# Swaps in a minibinder against sorbitol-specific phosphotransferase system component IIA

The target is sorbitol-specific phosphotransferase system component IIA from Actinomadura, or possibly one domain of it.

Target sequence: MARKNIGLRQGTQAHLEGGMQMGLVRVIEGTDGVPPEVVVCVKDEEEKEYTLHPGDSFLIGEQTWKLDRIGEPVRNRWGAVFSRVD

Starting binder sequence: SVMDMSDPELREYLRFLVRIFRDEPRKLRRAERLLREAERAGGSERTRRQAERLLREVQDPGDRQ

The predicted pose of the binder on its target:
Amino acid sequence: MARKNIGLRQGTQAHLEGGMQMGLVRVIEGTDGVPPEVVVCVKDEEEKEYTLHPGDSFLIGEQTWKLDRIGEPVRNRWGAVFSRVD
Amino acid sequence: SVMDMSDPELREYLRFLVRIFRDEPRKLRRAERLLREAERAGGSERTRRQAERLLREVQDPGDRQ
Repeated sequence: MARKNIGLRQGTQAHLEGGMQMGLVRVIEGTDGVPPEVVVCVKDEEEKEYTLHPGDSFLIGEQTWKLDRIGEPVRNRWGAVFSRVD
Repeated sequence: SVMDMSDPELREYLRFLVRIFRDEPRKLRRAERLLREAERAGGSERTRRQAERLLREVQDPGDRQ
């Protein structure tokens, strides 16, 4: 069954179907009304980078994914959770 | 696996790691050095072993199986 949920920590990556990849570059925690930002790098036929806020969608190949939330930090490393929309 | 990659595939993987390690200075320097070695030497067995070690440190645990 294809993956529909991915959790990543900063500086980690996951392999997807078709030799595609997704990596978490960084999490920028917002302060006092500034929303957090998550930078991801994806590799399908091209390498692409997205800067996302929670709730934003993005493409990996023909798949639509969404940044669901930023996880709690562990040892000062942030994580993020993504889910496939379609 | 890294050991089974062609030379172009190895270089492509190392370039991707360099992009991921933007805020990880020690890992960035390791990946950049390995990329230069792969470009210069064509991806020797030593280079591939070191790249595989680095990849294991950053691989999502669910992907290792």

All structures and outcomes here come from computed predictions, and none from measurement.

## 1. Positions 12 and 13

Problem: Do E to D at position 12 and Y to I at position 13 of the binder together strengthen or weaken the complex?

Solution: They are predicted to weaken it. These first-helix swaps shorten an acid and remove an aromatic ring. Neither design can be placed reliably on the target, so contacts offer no explanation. The start remains the reference, the best design so far.

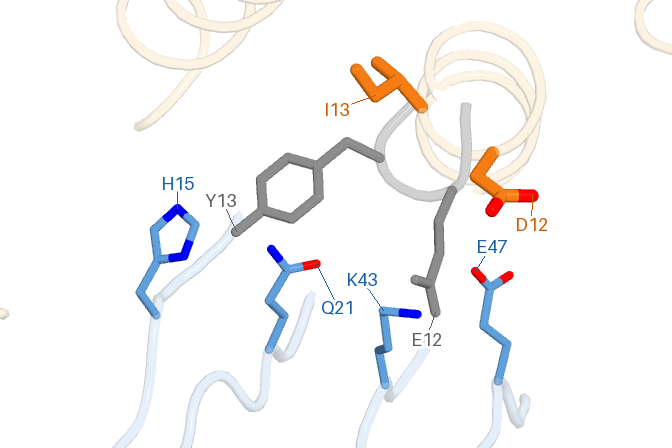
E to D at position 12 and Y to I at position 13, with old side chains gray, new ones orange, and target H15, Q21, K43 and E47 blue. The close-ups each come from a single predicted structure, whose polar contacts are dashed; the discussion ignores those that don't recur across predictions.

## 2. Position 63

Problem: Can D to E at position 63 be regarded as beneficial for engaging the target?

Solution: No, it is predicted to be inconsequential. This loop residue lengthens but keeps its charge, and the binder's placement stays uncertain. The reference is unchanged.

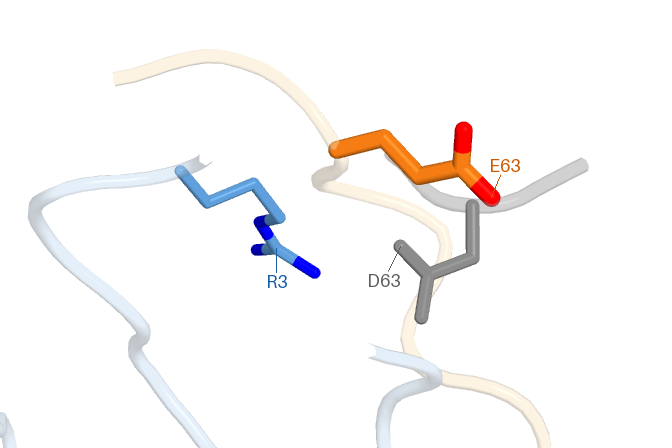
D to E at position 63 with target R3, the old binder overlaid on the new pose.

## 3. Position 20

Problem: Verdict on I to V at position 20?

Solution: Beneficial, by a large predicted margin. The binder now takes a definite position, with V20 of its first helix resting against target G23. Glycine has no side chain, so valine may fit close to the target strand where the longer isoleucine crowds it. This variant becomes the reference.

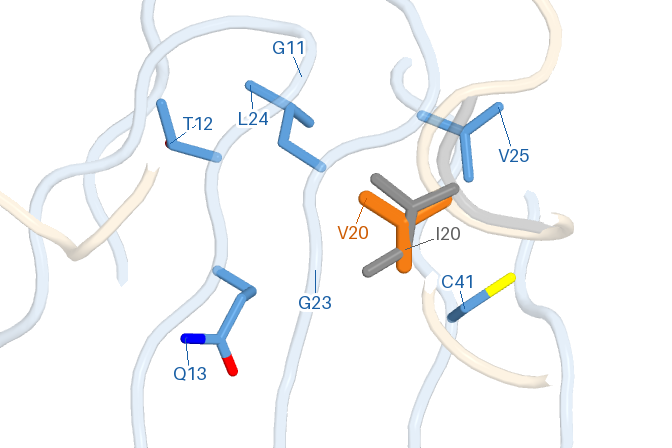
I to V at position 20, with target G11, Q13, G23 and V25.

## 4. Position 19

Problem: Does R to E at position 19 strengthen or weaken the complex?

Solution: It greatly weakens the modelled complex. R19, in the first helix, forms a salt bridge with target E47, whereas the variant has no dependable placement. Reversing the charge probably turns attraction into repulsion. The reference keeps R19.

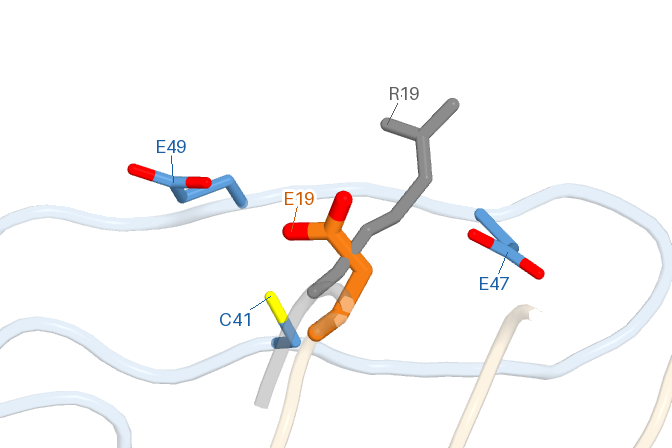
R to E at position 19, overlaid on the reference pose, with target C41, E47 and E49.

## 5. Position 65

Problem: Can Q to R at position 65 be considered beneficial?

Solution: No, the prediction hardly moves. Neither side chain makes lasting contact with the target from the binder's tail, so the added charge apparently finds no partner. The reference stands.

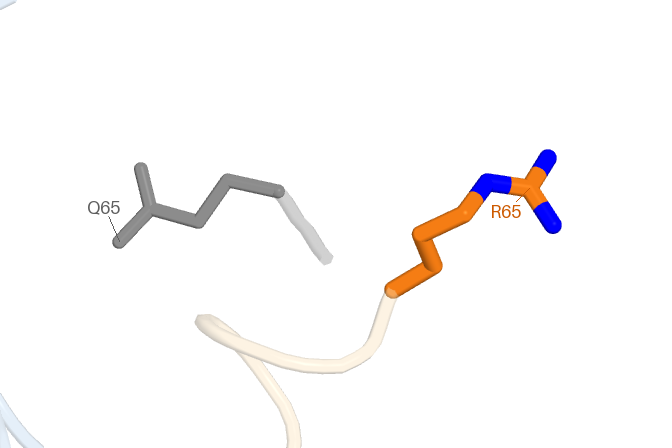
Q to R at position 65, the old binder overlaid on the new pose, with no target residue close enough to draw.

## 6. Positions 13 and 24

Problem: Verdict on Y to A at position 13 with E to P at position 24?

Solution: Highly detrimental in the prediction. In the reference, helical Y13 lies against target H15 and Q21, while loop residue E24 hydrogen-bonds to target Q10 and touches G11. The variant no longer docks convincingly. Alanine lacks the ring's broad surface, and proline removes the acid and constrains the loop, so either could be responsible. Neither is kept.

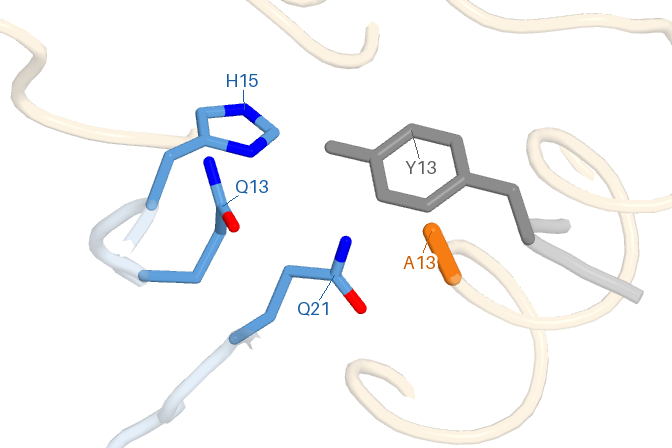
Y to A at position 13, overlaid on the reference pose, with target Q13, H15 and Q21.

## 7. Positions 16 and 20

Problem: Do F to Q at position 16 and V to L at position 20 strengthen or weaken the complex?

Solution: They are expected to weaken it severely. From the first helix, F16 covers target Q21, M22, C41, V42, K43 and E47, and V20 meets target G23. The variant loses its defined placement. Polar glutamine may replace the ring poorly, and leucine may be too large, but the effects are not separated here. The reference stands.

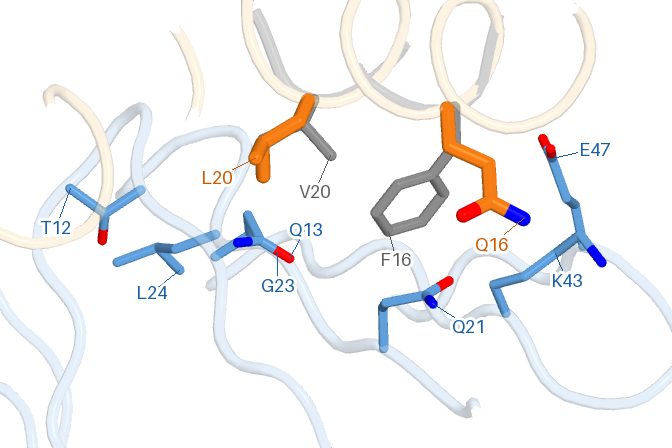
F to Q at position 16 and V to L at position 20, overlaid on the reference pose, with target Q21, G23, K43 and E47.

## 8. Positions 19 and 58

Problem: Can R to Y at position 19 with V to Q at position 58 be regarded as beneficial?

Solution: No, the pair is predicted to be very detrimental. In the reference, R19 pairs with target E47, and V58 in the third helix shares a backbone hydrogen bond with target Q13. No reliable arrangement emerges for the variant. Tyrosine cannot supply arginine's positive charge, which is a plausible cause, though Q58 may contribute. Both swaps are dropped.

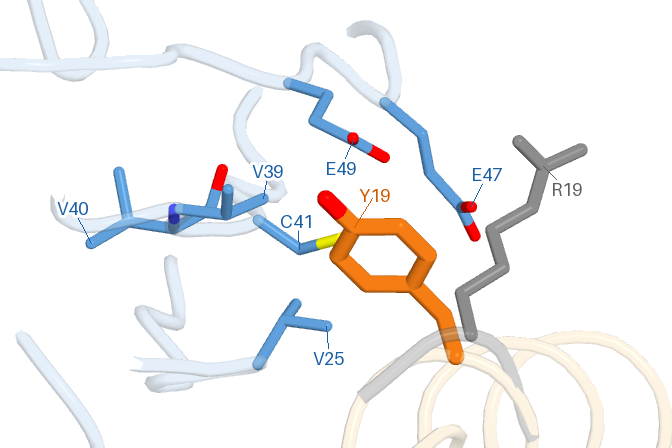
R to Y at position 19, overlaid on the reference pose, with target V25, C41, E47 and E49.

## 9. Positions 21 and 60

Problem: Verdict on F to L at position 21 with D to A at position 60?

Solution: Beneficial, with a large computed gain. L21, ending the first helix, touches target G11 just as phenylalanine does. Loop position 60 gives up a salt bridge with target R3 and contact with A14, but retains its backbone hydrogen bond with Q13.

Elsewhere, binder D23 gains a backbone hydrogen bond to target Q10, and binder D63 reaches target A14 and bonds to the H15 backbone. Binder E24 and K27 lose their contacts with target G11. The smaller side chains may let the binder settle differently, though neither swap can be credited alone. This variant becomes the reference.

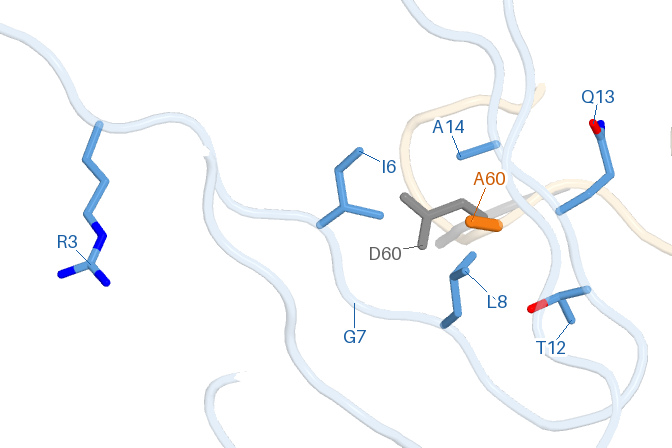
D to A at position 60, with target R3, L8, Q13 and A14.

## 10. Position 19

Problem: Does R to D at position 19 strengthen or weaken the complex?

Solution: It sharply weakens the predicted complex. R19 lies along target E47 and forms a salt bridge with it, while D19 leaves the docking unresolved. Like glutamate and tyrosine, aspartate lacks the positive charge this site seems to need. R19 stays.

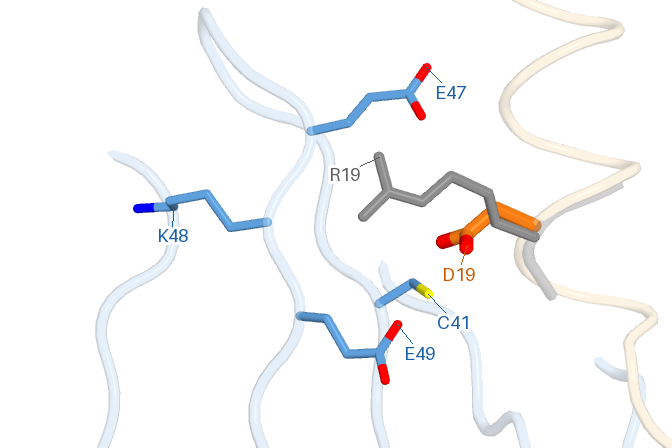
R to D at position 19, overlaid on the reference pose, with target C41, E47 and E49.

## 11. Position 60

Problem: Can A to I at position 60 be considered beneficial?

Solution: No, it is modelled as detrimental. Isoleucine preserves the backbone bond with target Q13 and adds contact with L8 and A14. Those contacts do not explain the decline, though the extra bulk might strain the loop. The reference keeps A60.

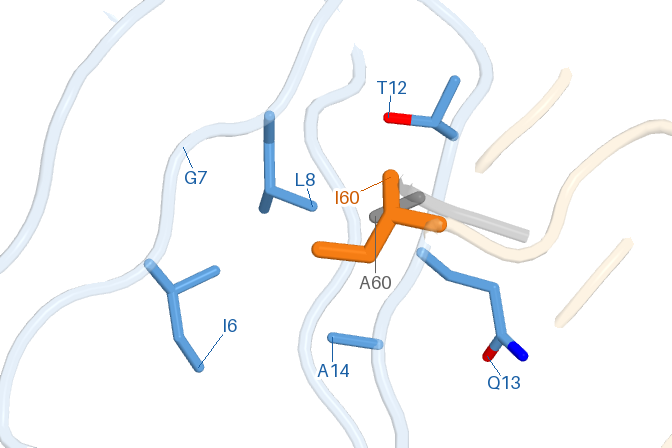
A to I at position 60, with target L8, Q13 and A14.

## 12. Position 60

Problem: Verdict on A to T at position 60?

Solution: Neutral, as predicted binding is about the same. Threonine also keeps the bond with target Q13 and reaches L8 and A14, and it adds a hydrogen bond to the G7 backbone. That bond, or its smaller size, may explain why it is tolerated better than isoleucine. A60 stays.

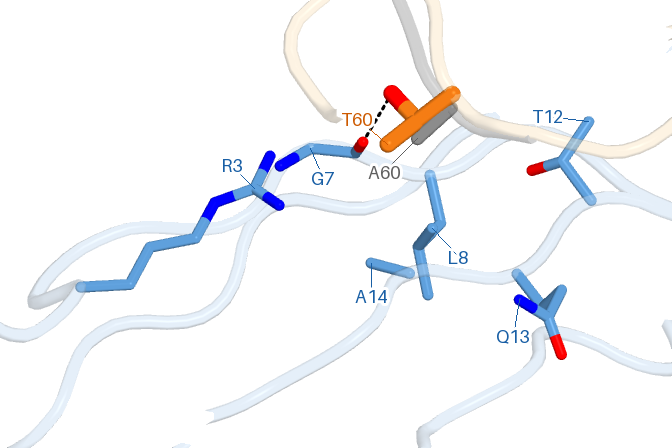
A to T at position 60, with target G7, L8, Q13 and A14.

## 13. Position 16

Problem: Does F to Q at position 16 alone strengthen or weaken the complex?

Solution: It is predicted to weaken it greatly. The ring spans target Q21, M22, C41, V42, K43 and E47, and without it the binder finds no clear seat. A flexible amide probably cannot cover this patch as a flat, nonpolar ring does. This swap could suffice to explain variant 7, leaving the effect of L20 unknown. F16 stays.

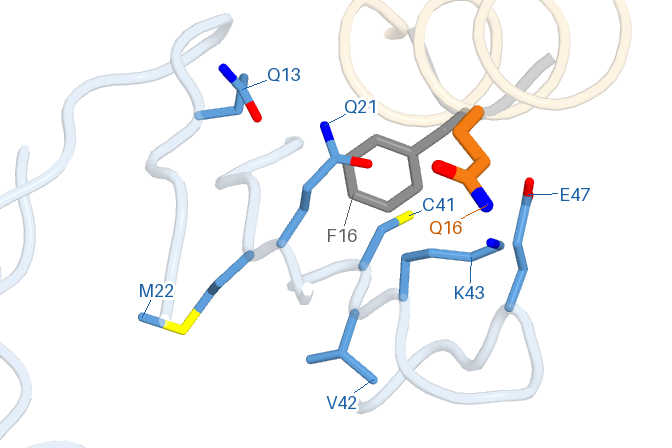
F to Q at position 16, overlaid on the reference pose, with target Q21, M22, C41, V42 and K43.

## 14. Position 24

Problem: Can E to V at position 24 be regarded as beneficial?

Solution: No, the computed effect is strongly detrimental. From its loop, E24 hydrogen-bonds to target Q10 and lies against R77 in a salt bridge. Valine's side chain can make neither polar interaction, which likely explains why the placement becomes uncertain. Proline in variant 6 has the same limitation. E24 stays.

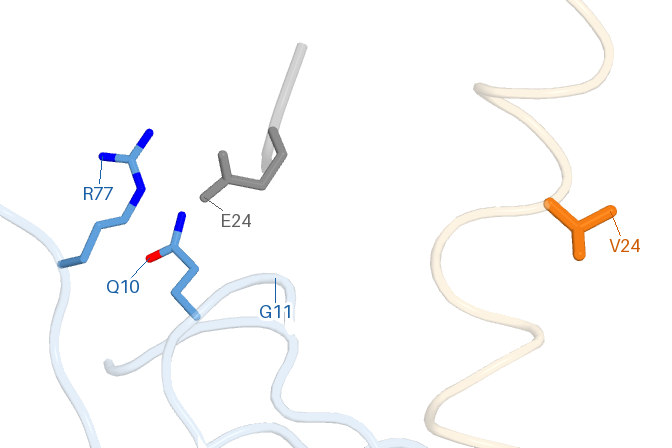
E to V at position 24, overlaid on the reference pose, with target Q10, G11 and R77.

## 15. Position 55

Problem: Verdict on L to R at position 55?

Solution: Beneficial in the prediction. Leucine in the third helix only grazes target Q13 and H15, whereas arginine rests against H15 and hydrogen-bonds to it. Its reach and polar tip appear to outweigh the contacts lost between binder D23 and target R26, and between binder D63 and target A14 and H15. This variant becomes the reference.

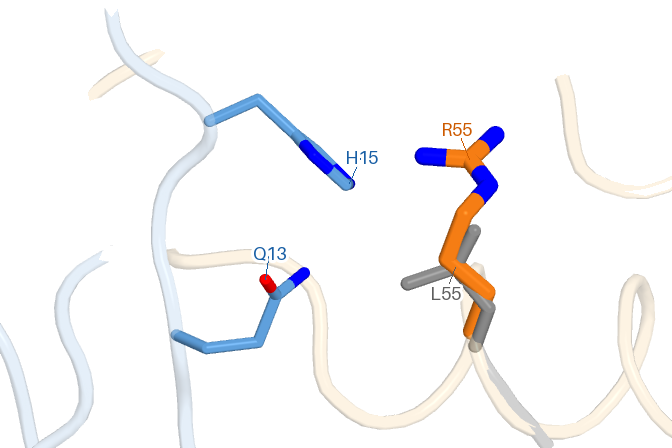
L to R at position 55, with target Q13 and H15.

## 16. Positions 12 and 63

Problem: Do E to D at position 12 and D to P at position 63 strengthen or weaken the complex?

Solution: They are predicted to do neither. Helical E12 forms a salt bridge with target K43, while the shorter aspartate merely brushes K43 and E47. Loop position 63 has no persistent partner before or after. The bridge therefore seems dispensable, unless proline compensates for its loss. The reference stands.

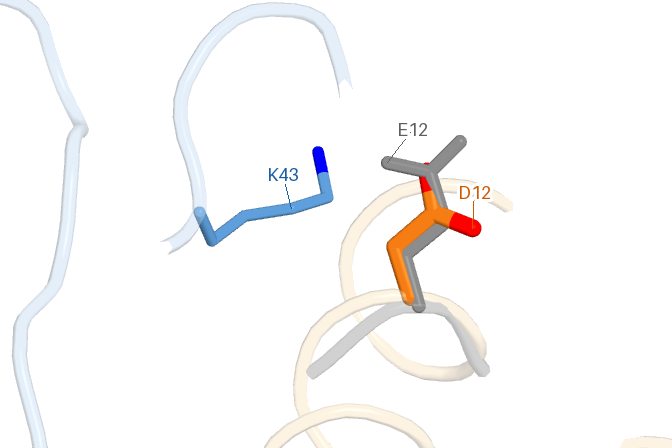
E to D at position 12, with target K43.

## What the predictions favor

The best design is variant 15, predicted to engage the target far better than the start. It carries V20, L21, R55 and A60.

Its sequence: SVMDMSDPELREYLRFLVRVLRDEPRKLRRAERLLREAERAGGSERTRRQAERLRREVQAPGDRQ

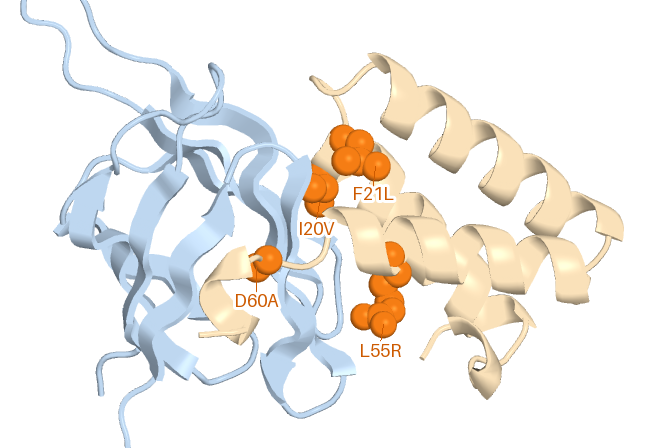
The whole final complex, with the target pale blue, the binder pale orange, and side chains that differ from the start as orange spheres.

In the binder's first helix, the predictions favor aromatic F16 over the target patch around M22 and C41, positive R19 facing target E47, and compact V20 against target G23. Binder Y13 contacts target Q13, H15 and Q21, and binder L21 meets target G11, though neither is tested alone.

In the following loop, they favor acidic E24 for target Q10 and R77. Binder R22 and D23 form modelled salt bridges with target E49 and R26 respectively, but are never varied. Farther along, long, polar R55 suits target H15, while the backbones of binder V58 and A60 pair with target Q13. Alanine and threonine serve about equally at position 60.

The predictions argue against an acid at position 19, glutamine at 16, valine at 24, and isoleucine at 20 or 60. The swaps tried at tail positions 63 and 65 appear to matter little.